The starting design is a 90-residue minibinder that lays its strands and loops against helices of the VHS domain of TOM1-like protein 2 from Arabidopsis thaliana.

Target sequence: ATLETLEEPNWGMNMRICAQINNDEFNGTEIVRAIKRKISGKSPVSQRLSLELLEACAMNCEKVFSEVASEKVLDEMVWLIKNGEADSENRKRAFQLIRAWGQSQDLTYLPVFHQTYMSLEGENGLHARGEENS

Starting binder: SRKAEVVRRLREAFSSYVINVYASFDPDRFSVEFPRNLEQPVRESTFVLIDLNADGSYSLEIDAGGMIDADVDSIDEIIAVIRRVLDARQ

Folding the sequences together gives this model.
Amino acid sequence: ATLETLEEPNWGMNMRICAQINNDEFNGTEIVRAIKRKISGKSPVSQRLSLELLEACAMNCEKVFSEVASEKVLDEMVWLIKNGEADSENRKRAFQLIRAWGQSQDLTYLPVFHQTYMSLEGENGLHARGEENS
Amino acid sequence: SRKAEVVRRLREAFSSYVINVYASFDPDRFSVEFPRNLEQPVRESTFVLIDLNADGSYSLEIDAGGMIDADVDSIDEIIAVIRRVLDARQ
């Protein structure tokens, strides 16, 4: 996505993608894998758009949370959060998603979400203290 | 909830559509899809983003091939705006 109009807002495009996954026009697993690859890349714009799409899919597409867990997308989000060179807004967004998912009563059947949040919360406290020293 | 009441009213007013509802992290924001018909590609659907404003009013962004914005004070007005948009897409 190199067009300026794709930066903000992408809500309509993301909703259409969700609808296409739900109607079997798009393969949900392939979408999750693409999101993972973009999060692990170097483009801040691609990372932001992928996180926004991930949020939309996770909330609105049946079984996307299972795919997020099985494809280890959370590992890439944690790497992004811990990367001091990454765009600060992308790091914040990724953390907000992990927090929301880790605190969700609806996701207790996929323990990795809570476990990831709890692990990151401990390190986030250490990061905050490290930030004071920087 | 305000979201549930809006959704209920929309399903009632547009009973000829199979309306799909999409959530966001912001509990005061959600989207609604109006498929042109059940067999048409998703690209032809109308999507409406609805903000439940703190003062009781509503902000709408409608993706119907072009972007349409509206601020309204009631669910009846939400319905009226959407109906006008859907009629224009005929």
């Amino acid at each position: 996505a190199t067009l300026e109009t794709l930066e903000e807002p992408n809500w309509g495009m993301n909703m259409r993608i969700c609808a296409q996954i739900n109607n079997d026009e798009f393969n949900g697993t392939e979408i999750v894998r693409a999101i993972k690859r973009k999060i692990s890349g170097k483009s801040p714009v691609s990372q932001r758009l992928s996180l926004e799409l991930l949020e939309a899919c996770a909330m609105n597409c049946e079984k996307v949370f299972s795919e997020v867990a099985s494809e280890k997308v959370l590992d890439e989000m944690v790497w992004l959060i811990k990367n001091g060179e990454a765009d600060s807004e992308n790091r914040k967004r990724a953390f907000q998603l992990i927090r929301a998912w880790g605190q969700s009563q609806d996701l207790t059947y996929l323990p990795v979400f809570h476990q990831t949040y709890m692990s990151l919360e401990g390190e986030n406290g250490l990061h905050a203290r490290g930030e004071e020293n920087s | 909830s305000r979201k549930a009441e809006v959704v209920r009213r929309l399903r009632e007013a547009f009973s000829s559509y199979v309306i799909n509802v999409y959530a966001s992290f912001d509990p005061d924001r959600f989207s609604v899809e109006f498929p042109r018909n059940l067999e048409q590609p998703v690209r032809e659907s109308t999507f409406v983003l609805i903000d439940l404003n703190a003062d009781g009013s509503y902000s709408l962004e409608i993706d119907a091939g072009g972007m349409i914005d509206a601020d309204v004070d009631s669910i009846d007005e939400i319905i009226a705006v959407i109906r006008r948009v859907l009629d224009a897409r005929q």

All structures and binding outcomes here are computed rather than measured.

Binder F47, L49, E61, D63 and M67 gather around target W11, with E61 also supplying a hydrogen bond. Target R16 forms a salt bridge with binder D63 and backbone hydrogen bonds with binder V42, R43 and S45. Binder Y22, S31 and F47 cover target M15, while loop residues A23 and F25 reach target N60 and E55, respectively. Each variant is made from, and compared with, the best design so far, called the incumbent.

Problem: What happens with binder Y22→L in the first strand and V42→R in a loop?

Solution: The variant is predicted to bind far worse and is set aside. Y22 lies against target M15, C18, A19 and N60, and V42 against target R16, A19 and Q20. Leucine may fill the ring's space poorly, and arginine may repel R16, but the model finds no reliable placement in which to check either idea.

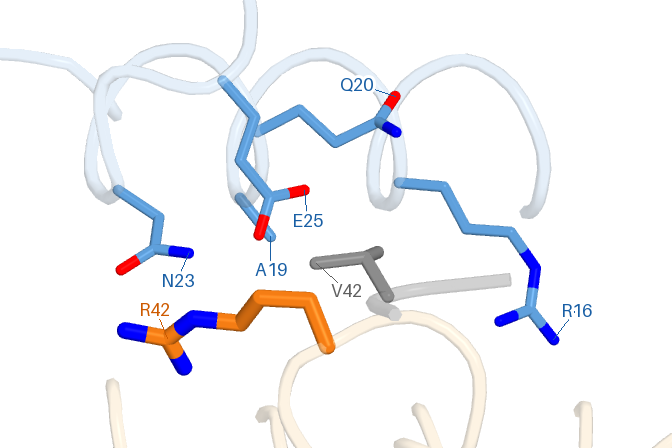
Binder V42→R is shown with target R16, A19 and Q20, with the old side chain gray, the new one orange and target residues blue. Only one of the repeated predictions is pictured each time, with dashes for its possible hydrogen bonds; a bond that most other predictions lack is treated as absent in the text.

Problem: How does the binder fare with F25→R in a loop and D69→R in the fifth strand?

Solution: It is predicted to bind more tightly and becomes the incumbent. F25 rests against target E55 and A100, with a backbone hydrogen bond to E55. R25 stays against E55 and forms a salt bridge with it, which plausibly outweighs the nearby positive charge of target R93. Position 69 makes no lasting contact before or after, though its contribution cannot be separated.

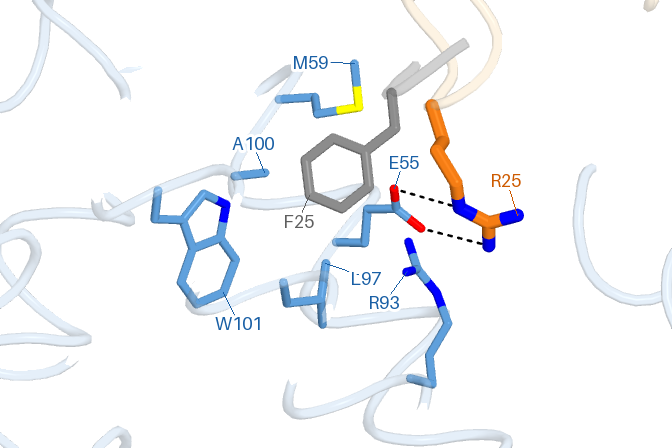
Binder F25→R is shown with target E55, R93 and A100.

Problem: What follows from binder R29→L in the second strand and V42→S?

Solution: Predicted binding is about the same, so the incumbent stays. Position 29 remains clear of the target. Serine keeps the backbone hydrogen bond to target E25 but gives up valine's packing and the bond to target R16. A new contact between binder M67 and target E8 may partly compensate.

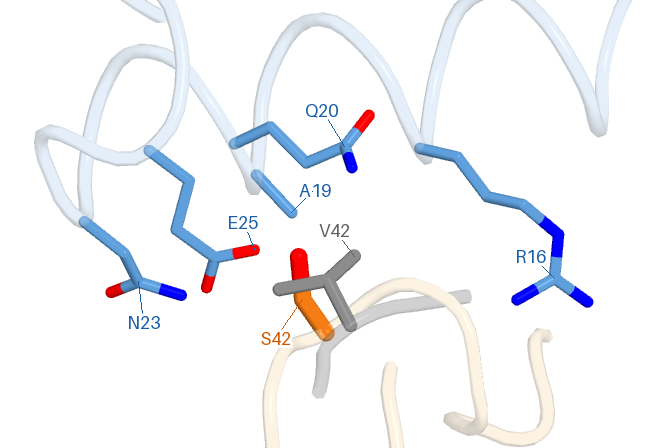
Binder V42→S is shown with target R16, A19, Q20 and E25.

Problem: What do binder Y22→H and, in the fourth strand, E61→D do together?

Solution: They are expected to hurt greatly, and neither is kept. Histidine touches the same target residues as tyrosine. Aspartate, one carbon shorter than glutamate, loses both the hydrogen bond and the packing with target W11, while binder V42 and S45 lose their backbone bonds to target R16. Reach at position 61 may matter, although the smaller ring at 22 could share the blame.

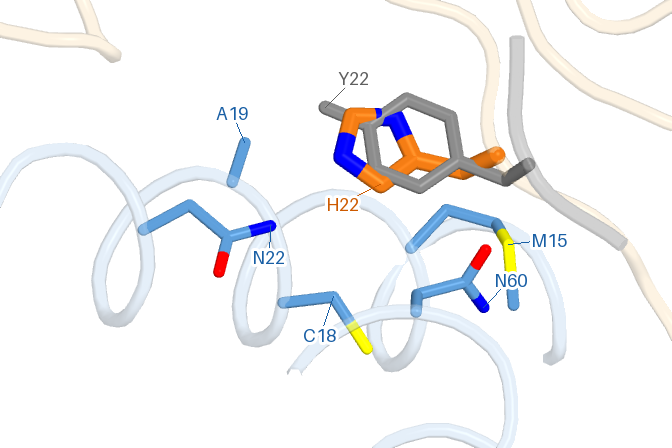
Binder Y22→H is shown with target M15, C18, A19 and N60.

Problem: How does a variant with binder R29→K and V42→W compare?

Solution: By the model it is less likely to bind, and the incumbent stands. K29 gains a salt bridge with target E8 and contact with target W11, but the new tryptophan only grazes target E25. The binder shifts, perhaps to accommodate that bulky ring. Its R25 loses the salt bridge to target E55, and its F47 leaves target W11.

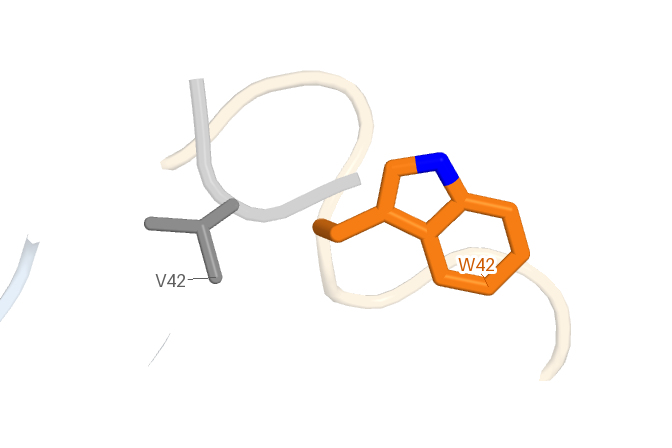
Binder V42→W is shown with the old binder laid onto the new pose.

Problem: What is the effect of binder R25→Q with S31→I in the second strand?

Solution: Little change in binding is predicted, and the pair is not carried forward. Glutamine replaces the salt bridge to target E55 with a hydrogen bond and also touches target M59. Isoleucine extends position 31 from target M15 to W11 as well. Meanwhile binder Y22 loses contact with target C18 and A19, so gains and losses may cancel.

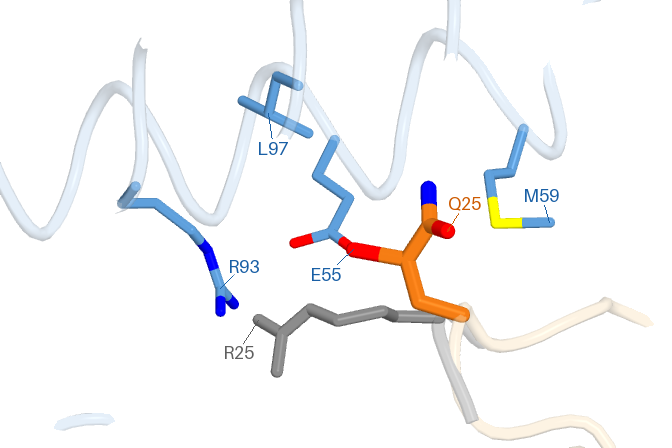
Binder R25→Q is shown with target E55, M59 and R93.

Problem: What comes of binder V42→H with F47→M in the third strand?

Solution: Weaker binding is predicted, so the incumbent remains. Histidine meets target A19 and N23 but lacks valine's backbone bonds to target R16 and E25. Methionine keeps phenylalanine's contacts with target W11, M15 and R16, though a flexible chain may brace them less well than a ring. The binder shifts, and its S31 leaves target M15.

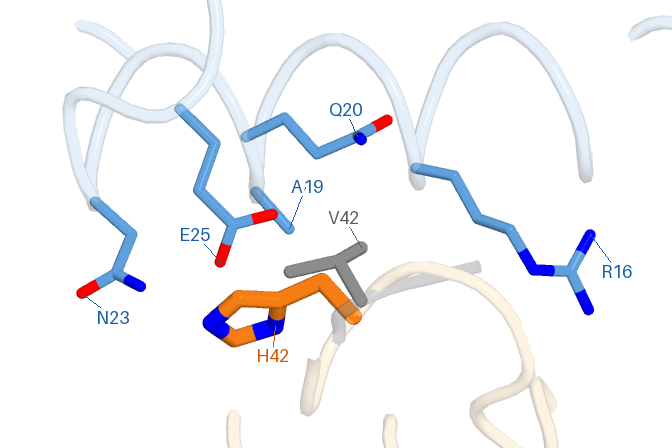
Binder V42→H is shown with target R16, A19, N23 and E25.

Problem: How does the binder respond to L49→M in the third strand and E61→L?

Solution: It is predicted to bind far more weakly, and both substitutions are dropped. L49 and E61 each press against target W11, whereas neither replacement holds a contact, and the binder moves. Leucine's side chain cannot accept a hydrogen bond from the tryptophan ring. As with E61→D, losing that bond is a plausible cause, but neither variant isolates it.

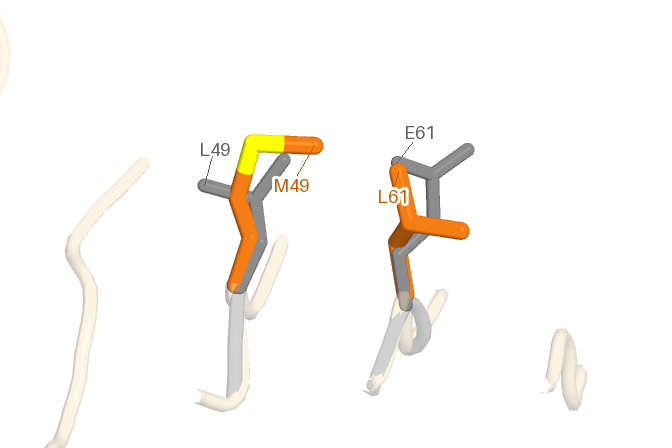
Binder E61→L and L49→M are shown with the old binder laid onto the new pose.

Problem: What happens with binder A23→K in a loop and S31→V?

Solution: The pair is expected to help, and this variant becomes the incumbent. Lysine preserves the backbone hydrogen bond to target N60. Valine touches both target W11 and M15, where serine reaches only M15. A nonpolar side chain seems suited to that greasy patch, but isoleucine makes the same contacts in a variant with no net gain, so valine cannot take sole credit.

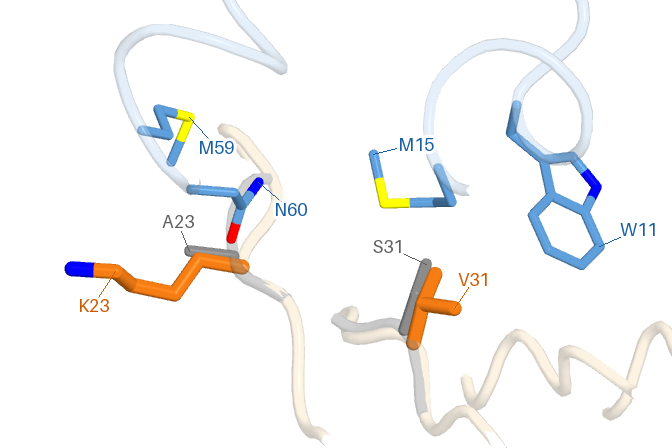
Binder A23→K and S31→V are shown with target W11, M15, M59 and N60.

Problem: Where do binder R25→K and F47→V leave the design?

Solution: The model makes it far less likely to bind, and the incumbent is unchanged. In the incumbent, R25 forms salt bridges with target E52 and E55, and F47 spans target W11, M15, R16 and A19. Lysine keeps the charge with less reach, and valine may leave a central hollow. With no trustworthy pose for the variant, both explanations remain inferences.

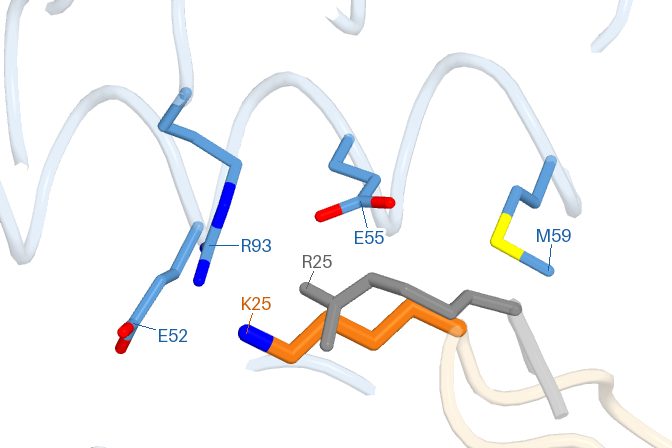
Binder R25→K is shown with target E52, E55 and R93.

Problem: What results from binder K23→H with D63→Y in the fourth strand?

Solution: Much worse binding is predicted, and the pair is discarded. Histidine retains the backbone bond to target N60. Tyrosine, however, loses aspartate's packing against target W11 and its salt bridge and backbone bond with target R16. Binder S45 also lets go of R16, suggesting that the acid helps hold this arginine in place.

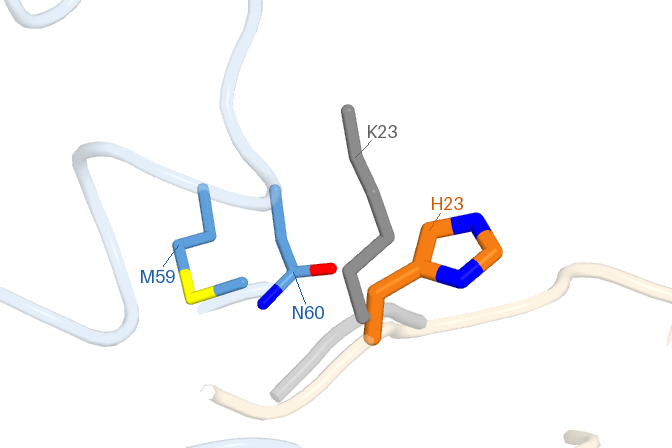
Binder K23→H is shown with target M59 and N60.

Problem: How do the binder loop substitutions R25→Y and P41→K fare?

Solution: They are expected to hurt, so the incumbent stays. Tyrosine lies against target E55, M59, L97 and A100 but cannot replace arginine's salt bridges. Lysine loses proline's faint touch on target E25, and neighbouring binder V42 stops packing against target R16 and A19. Lost charge pairing, a looser loop or both could be responsible.

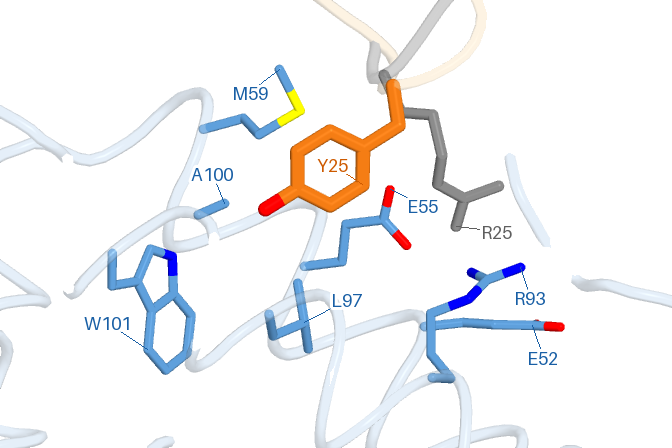
Binder R25→Y is shown with target E52, E55, M59, L97 and A100.

Problem: What about binder S24→I in a loop with P35→K in the second strand?

Solution: This variant is predicted to bind better and takes over as incumbent. Position 24 only brushes target M59 before and after. K35 just reaches target N23, where proline has no lasting contact, and binder R25 loses its salt bridge to target E52. These contacts do not explain the gain.

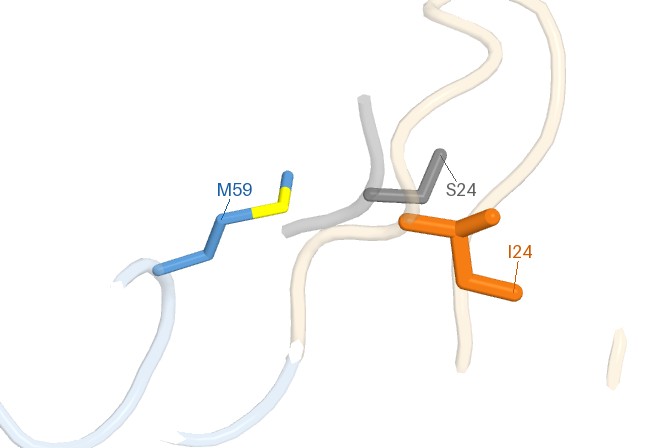
Binder S24→I is shown with target M59.

Problem: What follows from binder R25→V with E33→G in the second strand?

Solution: Far weaker binding is predicted, and neither substitution is kept. Valine still touches target E55 but cannot pair with its charge. Glycine loses only a glancing contact with target A19, though its flexibility may unsettle the strand. The binder shifts, and its R43 gains contacts with target R16, Q20 and E25 as its V42 releases R16.

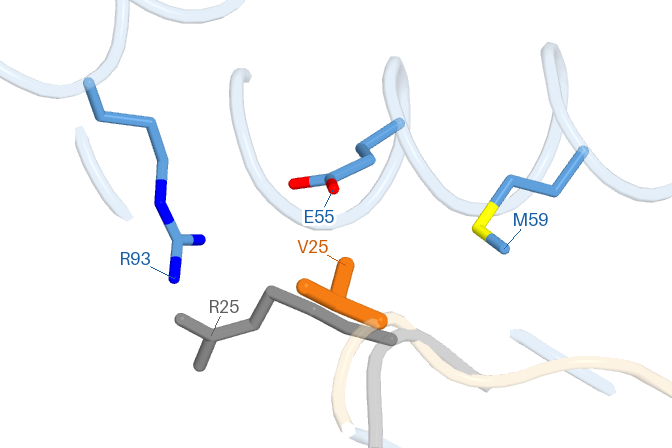
Binder R25→V is shown with target E55, M59 and R93.

The best design overall carries A23→K, S24→I, F25→R, S31→V, P35→K and D69→R. It is predicted to bind far better than the start, and its interface is modelled with confidence.

Final binder: SRKAEVVRRLREAFSSYVINVYKIRDPDRFVVEFKRNLEQPVRESTFVLIDLNADGSYSLEIDAGGMIRADVDSIDEIIAVIRRVLDARQ

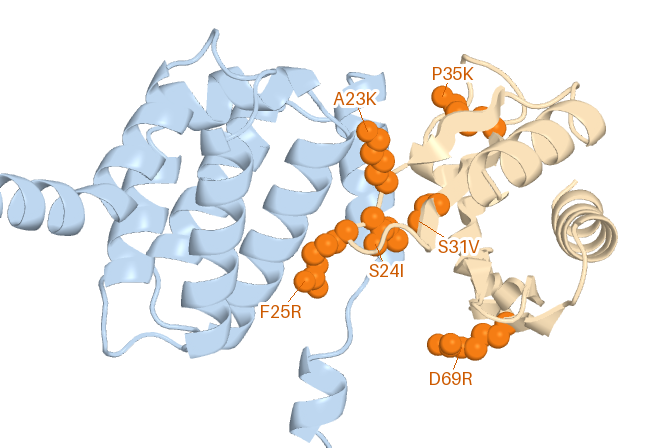
The final complex is shown with the target pale blue, the binder pale orange and side chains that differ from the start as orange spheres.

The predictions favor a nonpolar binder surface over target W11, M15 and A19: aromatic rings at binder positions 22 and 47, supported by V31, L49 and M67. They also favor well-placed polar partners, with binder E61 reaching target W11, binder D63 pairing with target R16, and binder R25 pairing with target E55. Glutamine at 25 appears tolerable.

Backbone hydrogen bonds at binder positions 23, 42 and 45 complete the interface, and position 42 seems to suit a compact side chain such as valine or serine. Because the substitutions come in pairs, each single preference is tentative. On that footing, the predictions argue against bulk at 42, replacing the rings at 22 and 47, shortening or removing the acid at 61, removing the acid at 63, and placing an aromatic or nonpolar side chain at 25.